# Designing a minibinder against a DUF551 protein

The target was a DUF551 domain-containing protein from Enterobacteriaceae, possibly a single domain of it. Its site consisted mainly of strands and loops, mixing hydrophobic, polar and charged side chains.

Target sequence: MLQGADGNSPDGWVACSDRMPTKQDGTVFLTWNSQYIGKELFLMGSFQCLKPEIITHWMPLPAAPQQEVNP

The starting binder, a helical protein of 93 residues: SKLNISKKEAKRYGKNMLKTIKEHGLDIDEVLDKIKARIKSLDDDSALNYLAVLLGLAAADKKVEEKISEKFGDKFEEYEDEIKDFIKEILNS

Predicted starting complex, target first:
Amino acid sequence: MLQGADGNSPDGWVACSDRMPTKQDGTVFLTWNSQYIGKELFLMGSFQCLKPEIITHWMPLPAAPQQEVNP
Amino acid sequence: SKLNISKKEAKRYGKNMLKTIKEHGLDIDEVLDKIKARIKSLDDDSALNYLAVLLGLAAADKKVEEKISEKFGDKFEEYEDEIKDFIKEILNS
């Protein structure tokens, strides 16, 4: 199933070995390093964290849940 | 070559970083500390481009400029000859 450039795979996660984000101007992504989920900026080709090399997957942040507020 | 990013691009990156940090509730101090750690492992050309983007971020917000000056002053001194004209242009425009 085709996704947009920084869109999700069917399970949401994109393997770094498959592709990296195209928005490399400090946009925030969820990251997975086999143990933990992080929120990291992607800047000039790299995630801005202490060990970007161990990140195996990324995905766009999900939209905030829609809250029911009685107007 | 050395510094590849233009003043215009650095400002655009800085504005986007500031926007996304605020939108996603990130701690600016933690973001800057992670960038500082990254710069330590980069070659000179990459480090210069990161410093240029940090200047774009500094140009976008005065409080952030103060934090960048505090956290990266030694790096700006280390690369002074390479980046001094860029500093003058981006912070004066």

Each mutant was built on, and compared with, the best design so far, called the template. All structures and binding effects were computed rather than measured.

## Mutant 1

The binder received Arg38Tyr and Asn49Leu. Arg38, in helix 2, had hydrogen-bonded to target Ser46 and rested against target Pro52; Asn49, in helix 3, had grazed target Met44.

Interaction with the target was predicted to be strongly disfavoured. No reliable binding arrangement emerged. Losing arginine's hydrogen bond may have mattered, but either change could have been responsible.

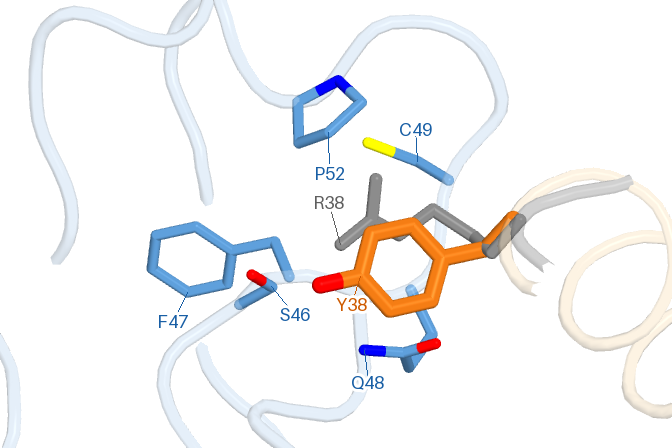
Arg38Tyr, overlaid on the template's pose, near target Ser46, Gln48 and Pro52, with the old side chain gray, the new orange and target residues blue. Dashes in these pictures mark polar contacts in a single prediction; the description keeps to bonds found in a majority of the models.

## Mutant 2

Thr20Asn was paired with Ala37Val. Thr20, in helix 1, had hydrogen-bonded to the backbone of target Gly26; Ala37, in helix 2, had scarcely reached target Leu50.

Judged against the template, the mutant's predicted hold was firmer. Asn20 lay against target Val28, and Val37 against target Leu50. The larger valine plausibly filled a hydrophobic gap, although its contribution was not isolated. Both changes were carried forward.

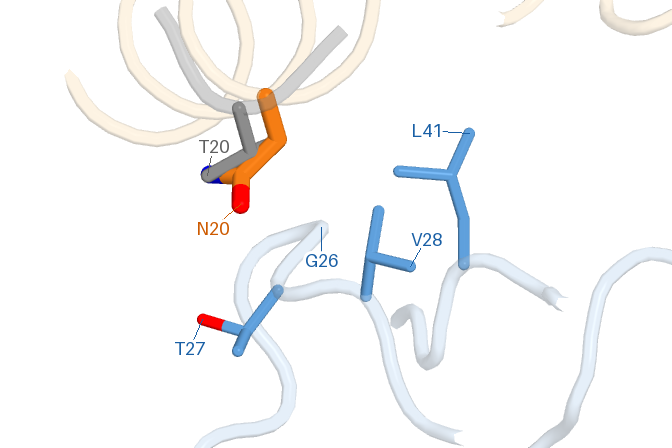
Thr20Asn beside target Gly26, Thr27, Val28 and Leu41.

## Mutant 3

Here Tyr13Met, Tyr50Lys and Glu80Lys were examined. Both tyrosines had contacted target Leu43 and Met44. Tyr13, in helix 1, also touched target Asp25, while Tyr50, in helix 3, hydrogen-bonded to target Gln48. Glu80, in helix 4, had no lasting contact.

Modelled binding was enhanced. Met13 touched target Asp25, and Lys80 stayed clear. Lys50 kept tyrosine's hydrophobic partners and hydrogen-bonded to both Ser46 and Gln48 of the target, while binder Arg38 gave up its bond to that serine. Lysine's hydrocarbon stem and polar tip probably suited this mixed surface. All three changes entered the template.

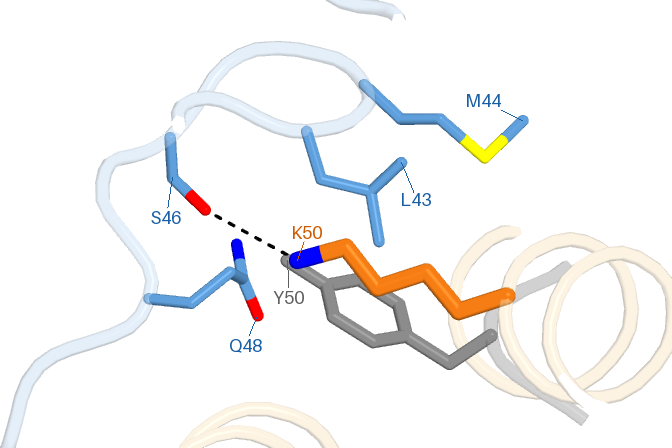
Tyr50Lys among target Leu43, Met44, Ser46 and Gln48.

## Mutant 4

Arg12Ile and Lys34Gln altered helices 1 and 2. Arg12 had formed a salt bridge with target Asp25, and Lys34 another with target Glu40.

The computed interaction was heavily disfavoured. Ile12 found no steady partner, and Gln34 kept only the packing against target Gln48 and Cys49. Neutral side chains cannot form salt bridges, which probably explained the decline.

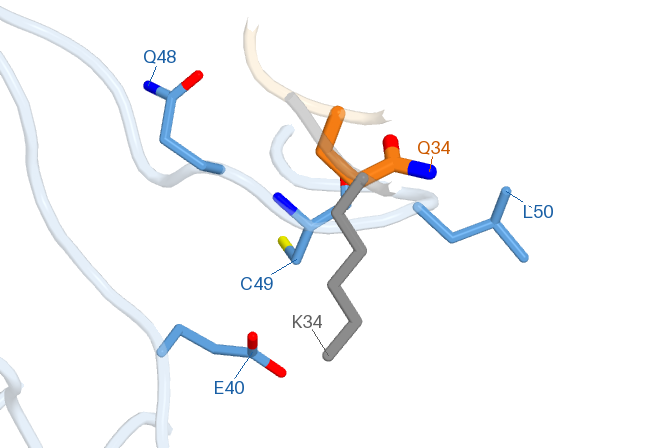
Lys34Gln with target Glu40, Gln48, Cys49 and Leu50.

## Mutant 5

Asn16Arg accompanied Leu26Phe. Asn16, in helix 1, had hydrogen-bonded to the backbone and side chain of target Asp25; Leu26, in a loop, had touched target Lys39.

The predicted hold was much looser than the template's. Arg16 formed a salt bridge with target Asp25, and Phe26 additionally reached target Val28 and Leu41, but binder Lys34 lost its bridge to target Glu40. The bulkier residues may have gained contacts by displacing better ones.

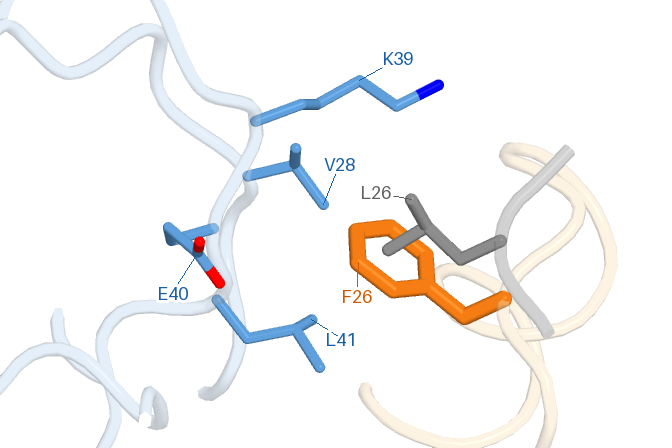
Leu26Phe near target Val28, Lys39, Glu40 and Leu41.

## Mutant 6

Helix 1 received Asn16Val, Met17Glu and His24Tyr. Asn16 had bonded to target Asp25, and Met17 had touched target Leu43. His24 had met target Val28 and Leu61, with a backbone hydrogen bond to target Lys39.

Predicted binding was greatly diminished, and the binder could not be placed with confidence. Valine's side chain cannot hydrogen-bond, and glutamate would bring charge to a hydrophobic patch; either might have contributed.

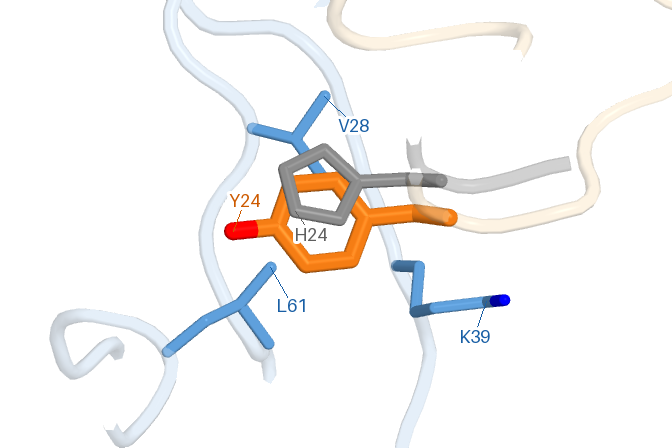
His24Tyr with target Val28, Lys39 and Leu61.

## Mutant 7

Val31Ile and Lys34Arg both lay in helix 2. Val31 had contacted target Leu41, and Lys34 had paired with target Glu40.

Interaction was computed to be strongly disfavoured. Ile31 only brushed target Leu41 and Gln48, and Arg34 made no salt bridge despite retaining the charge. This face of the helix apparently had little room for larger side chains.

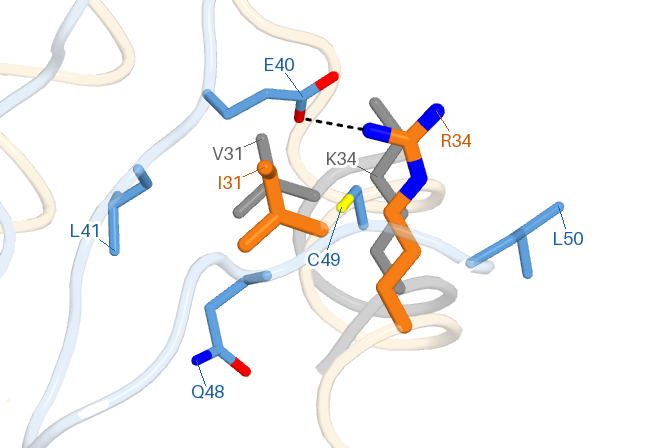
Lys34Arg and Val31Ile near target Glu40, Leu41, Gln48 and Cys49.

## Mutant 8

Val31Ile, Arg38Val and Asn49Leu were combined. Val31 had touched target Leu41, and Asn49 target Met44. In this template, Arg38 hydrogen-bonded to the backbone of target Cys49 and Leu50.

The modelled hold was far looser, with no dependable pose. Valine could not have supplied arginine's reach or hydrogen bonds, although both accompanying changes had also appeared in poorer mutants.

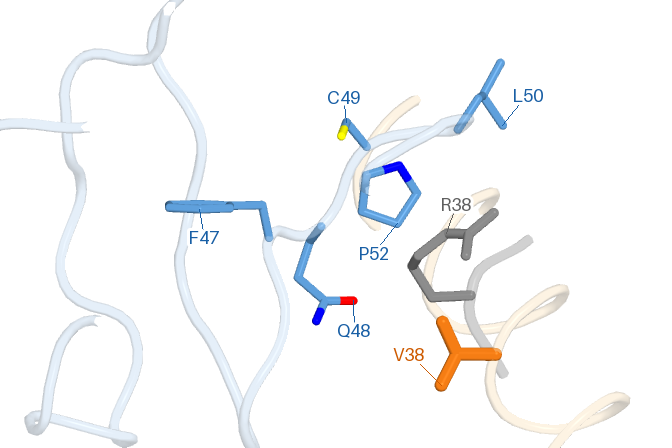
Arg38Val beside target Gln48, Cys49, Leu50 and Pro52.

## Mutant 9

Here Arg12Asn and Met17Tyr were examined. Arg12 had paired with target Asp25, and Met17 had rested on target Leu43.

Expected binding was sharply diminished. Tyr17 contacted target Gly26, Leu41 and Leu43, and its backbone bonded to that of target Asp25. However, the salt bridge vanished, and binder Asn16 and His24 each lost a backbone hydrogen bond. These polar losses probably outweighed the added packing.

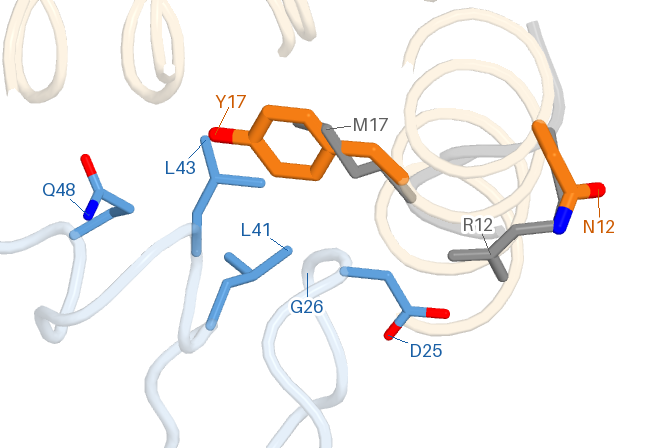
Met17Tyr and Arg12Asn with target Asp25, Gly26, Leu41 and Leu43.

## Mutant 10

Arg12Ala and Leu26Phe replaced the partners of target Asp25 and Lys39, respectively.

Interaction was predicted to be disfavoured. Phe26 again spread onto target Val28 and Leu41, but Ala12 made no stable contact, and the salt bridges to target Asp25 and Glu40 both disappeared. Extra hydrophobic contact seemingly did not compensate.

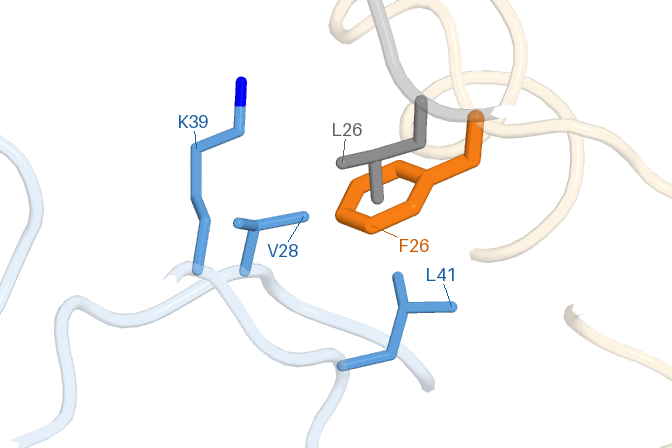
Leu26Phe beside target Val28, Lys39 and Leu41.

## Mutant 11

Asn49Asp was paired with Ile87Lys. Asn49 had lain against target Met44; Ile87, in helix 4, had no persistent target contact.

Judged against the template, the computed hold was firmer. Asp49 still touched target Met44, and Lys87 remained outside the interface, so the contacts did not explain the gain. Both changes were carried forward.

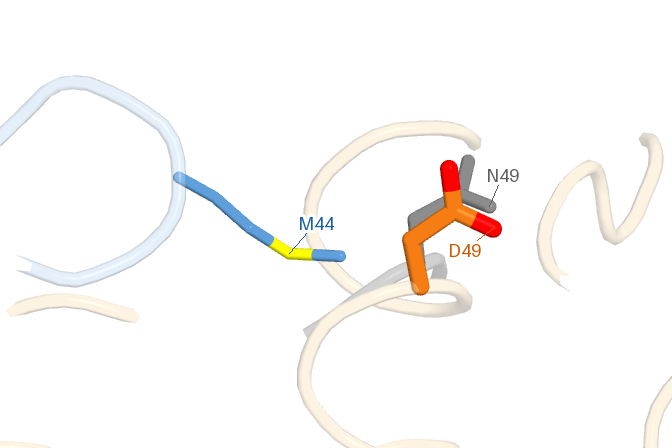
Asn49Asp next to target Met44.

## Mutant 12

Leu26Phe was combined with the reversion Lys50Tyr. Leu26 had touched target Lys39; Lys50 had contacted target Met44 and hydrogen-bonded to target Ser46 and Gln48.

Modelled binding was greatly diminished. The binder shifted, leaving Tyr50 against target Gly26 and Phe26 without a steady partner. Since the starting design had accommodated Tyr50, the shift probably depended on the other residues now present.

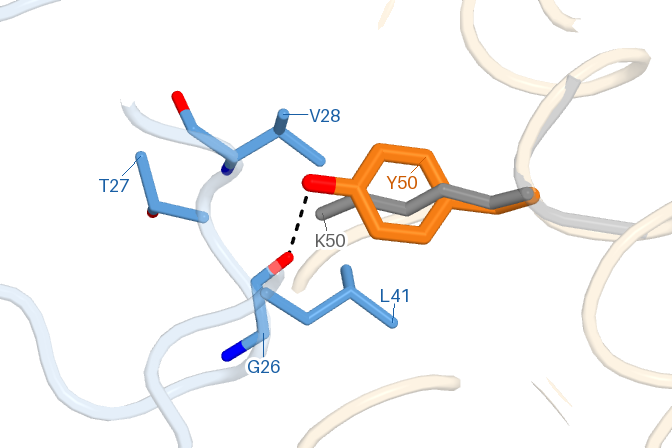
Lys50Tyr, with the template overlaid on the new pose, near target Gly26, Thr27, Val28 and Leu41.

## Mutant 13

Asn16Asp, Leu26Phe and Asp49Asn changed residues that had contacted target Asp25, Lys39 and Met44, respectively.

The predicted interaction was strongly disfavoured. Phe26 broadened its contacts and Asn49 stayed on target Met44, but Asp16 placed a negative charge beside target Asp25. Repulsion in place of hydrogen bonding was a likely contributor.

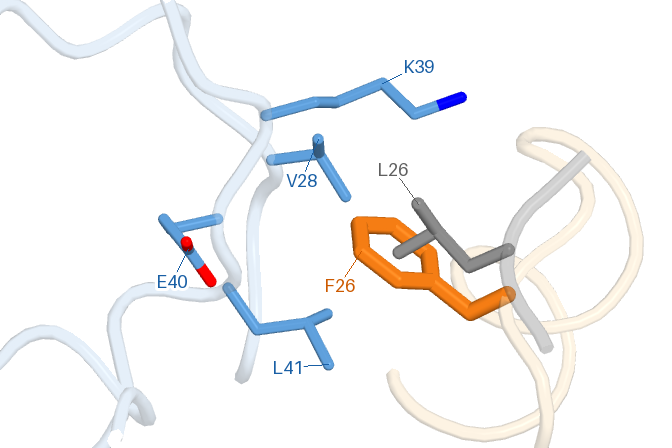
Leu26Phe among target Val28, Lys39, Glu40 and Leu41.

## Mutant 14

Lys7Pro, in helix 1, accompanied Ser41Lys, in helix 2. Neither original residue had consistently touched the target.

The predicted hold was neither appreciably firmer nor looser. Both new residues also stayed off the target, and proline was perhaps tolerated because it lay near the start of its helix. The template was left unchanged.

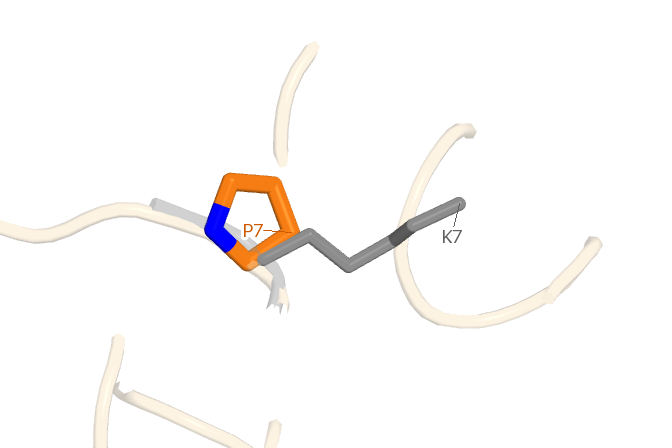
Lys7Pro, with no target residue near enough to draw.

## Mutant 15

Here Leu26Glu, Ile35Gln and Lys50Trp were examined. Leu26 had touched target Lys39, Ile35 in helix 2 had met target Gln48, and Lys50 had bonded to target Ser46 and Gln48.

Computed binding was severely diminished, and no trustworthy complex emerged. Making two hydrophobic positions polar may have disrupted packing, while tryptophan was unlikely to reproduce lysine's hydrogen bonds.

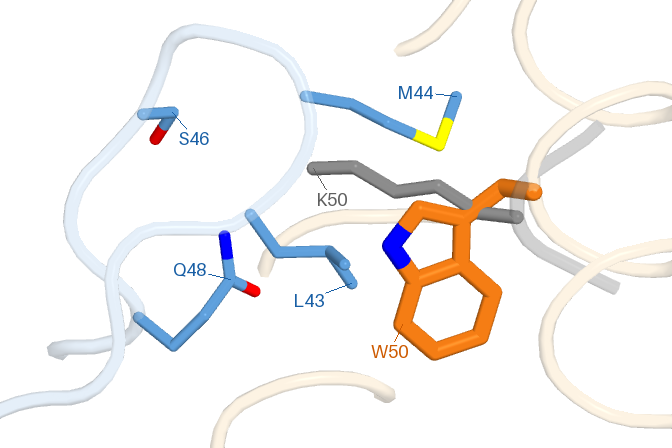
Lys50Trp with target Leu43, Met44, Ser46 and Gln48.

## Mutant 16

Arg38Met, Asp49Tyr and Lys50Gln came together. Arg38 had bonded to the target backbone at Cys49 and Leu50, and Lys50 to target Ser46 and Gln48; Asp49 had touched target Met44.

Interaction was predicted to be heavily disfavoured, and the binder's placement was uncertain. Removing two long, charged hydrogen-bond donors plausibly released this target loop.

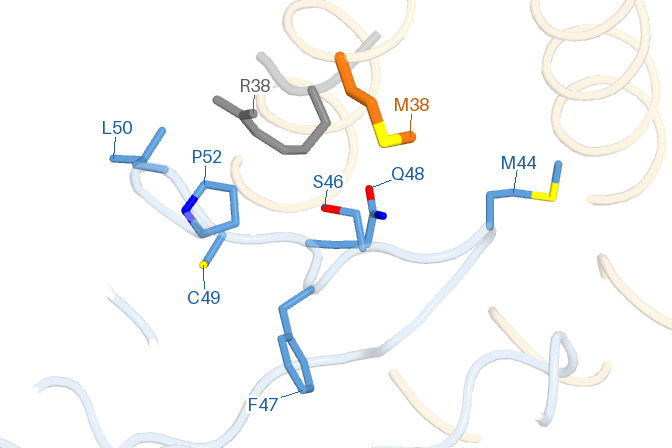
Arg38Met near target Gln48, Cys49, Leu50 and Pro52.

## The final design

Mutant 11 was the best overall, with far better predicted binding than the starting design. It carried Tyr13Met, Thr20Asn, Ala37Val, Asn49Asp, Tyr50Lys, Glu80Lys and Ile87Lys.

Final sequence: SKLNISKKEAKRMGKNMLKNIKEHGLDIDEVLDKIKVRIKSLDDDSALDKLAVLLGLAAADKKVEEKISEKFGDKFEEYKDEIKDFKKEILNS

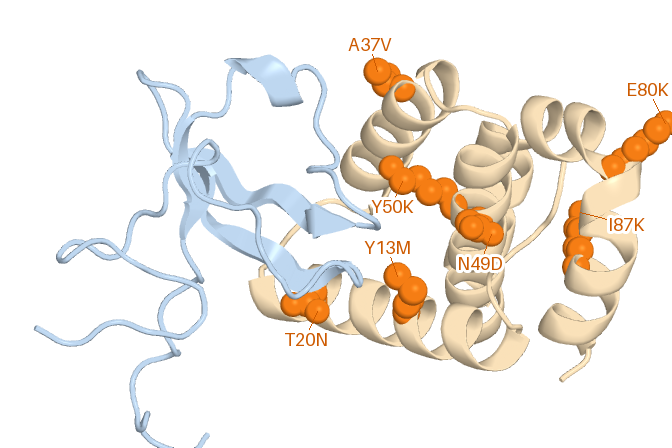
The final complex, with the target pale blue, the binder pale orange and side chains that differ from the start as orange spheres.

## What the target wanted from a binder

No change was tested alone, so individual preferences remained inferences. The predictions favoured binder Arg12 and Lys34 as positive partners for target Asp25 and Glu40, with neutral Asn16 also bonding to that aspartate. They favoured long hydrogen-bond donors, Arg38 and Lys50, along the target loop from Ser46 to Leu50.

Moderately sized binder side chains supplied the packing: Met17 and Val31 on target Leu41, Met13 and Val53 on target Met44, Asn20 and His24 on target Val28, and Val37 on target Leu50.

The predictions went against mutants that broke either salt bridge, replaced Arg38, put acidic residues at binder positions 16, 17 or 26, or added bulk at 17, 26, 31 or 34. They favoured preserving the polar anchors over gaining contact area at their expense.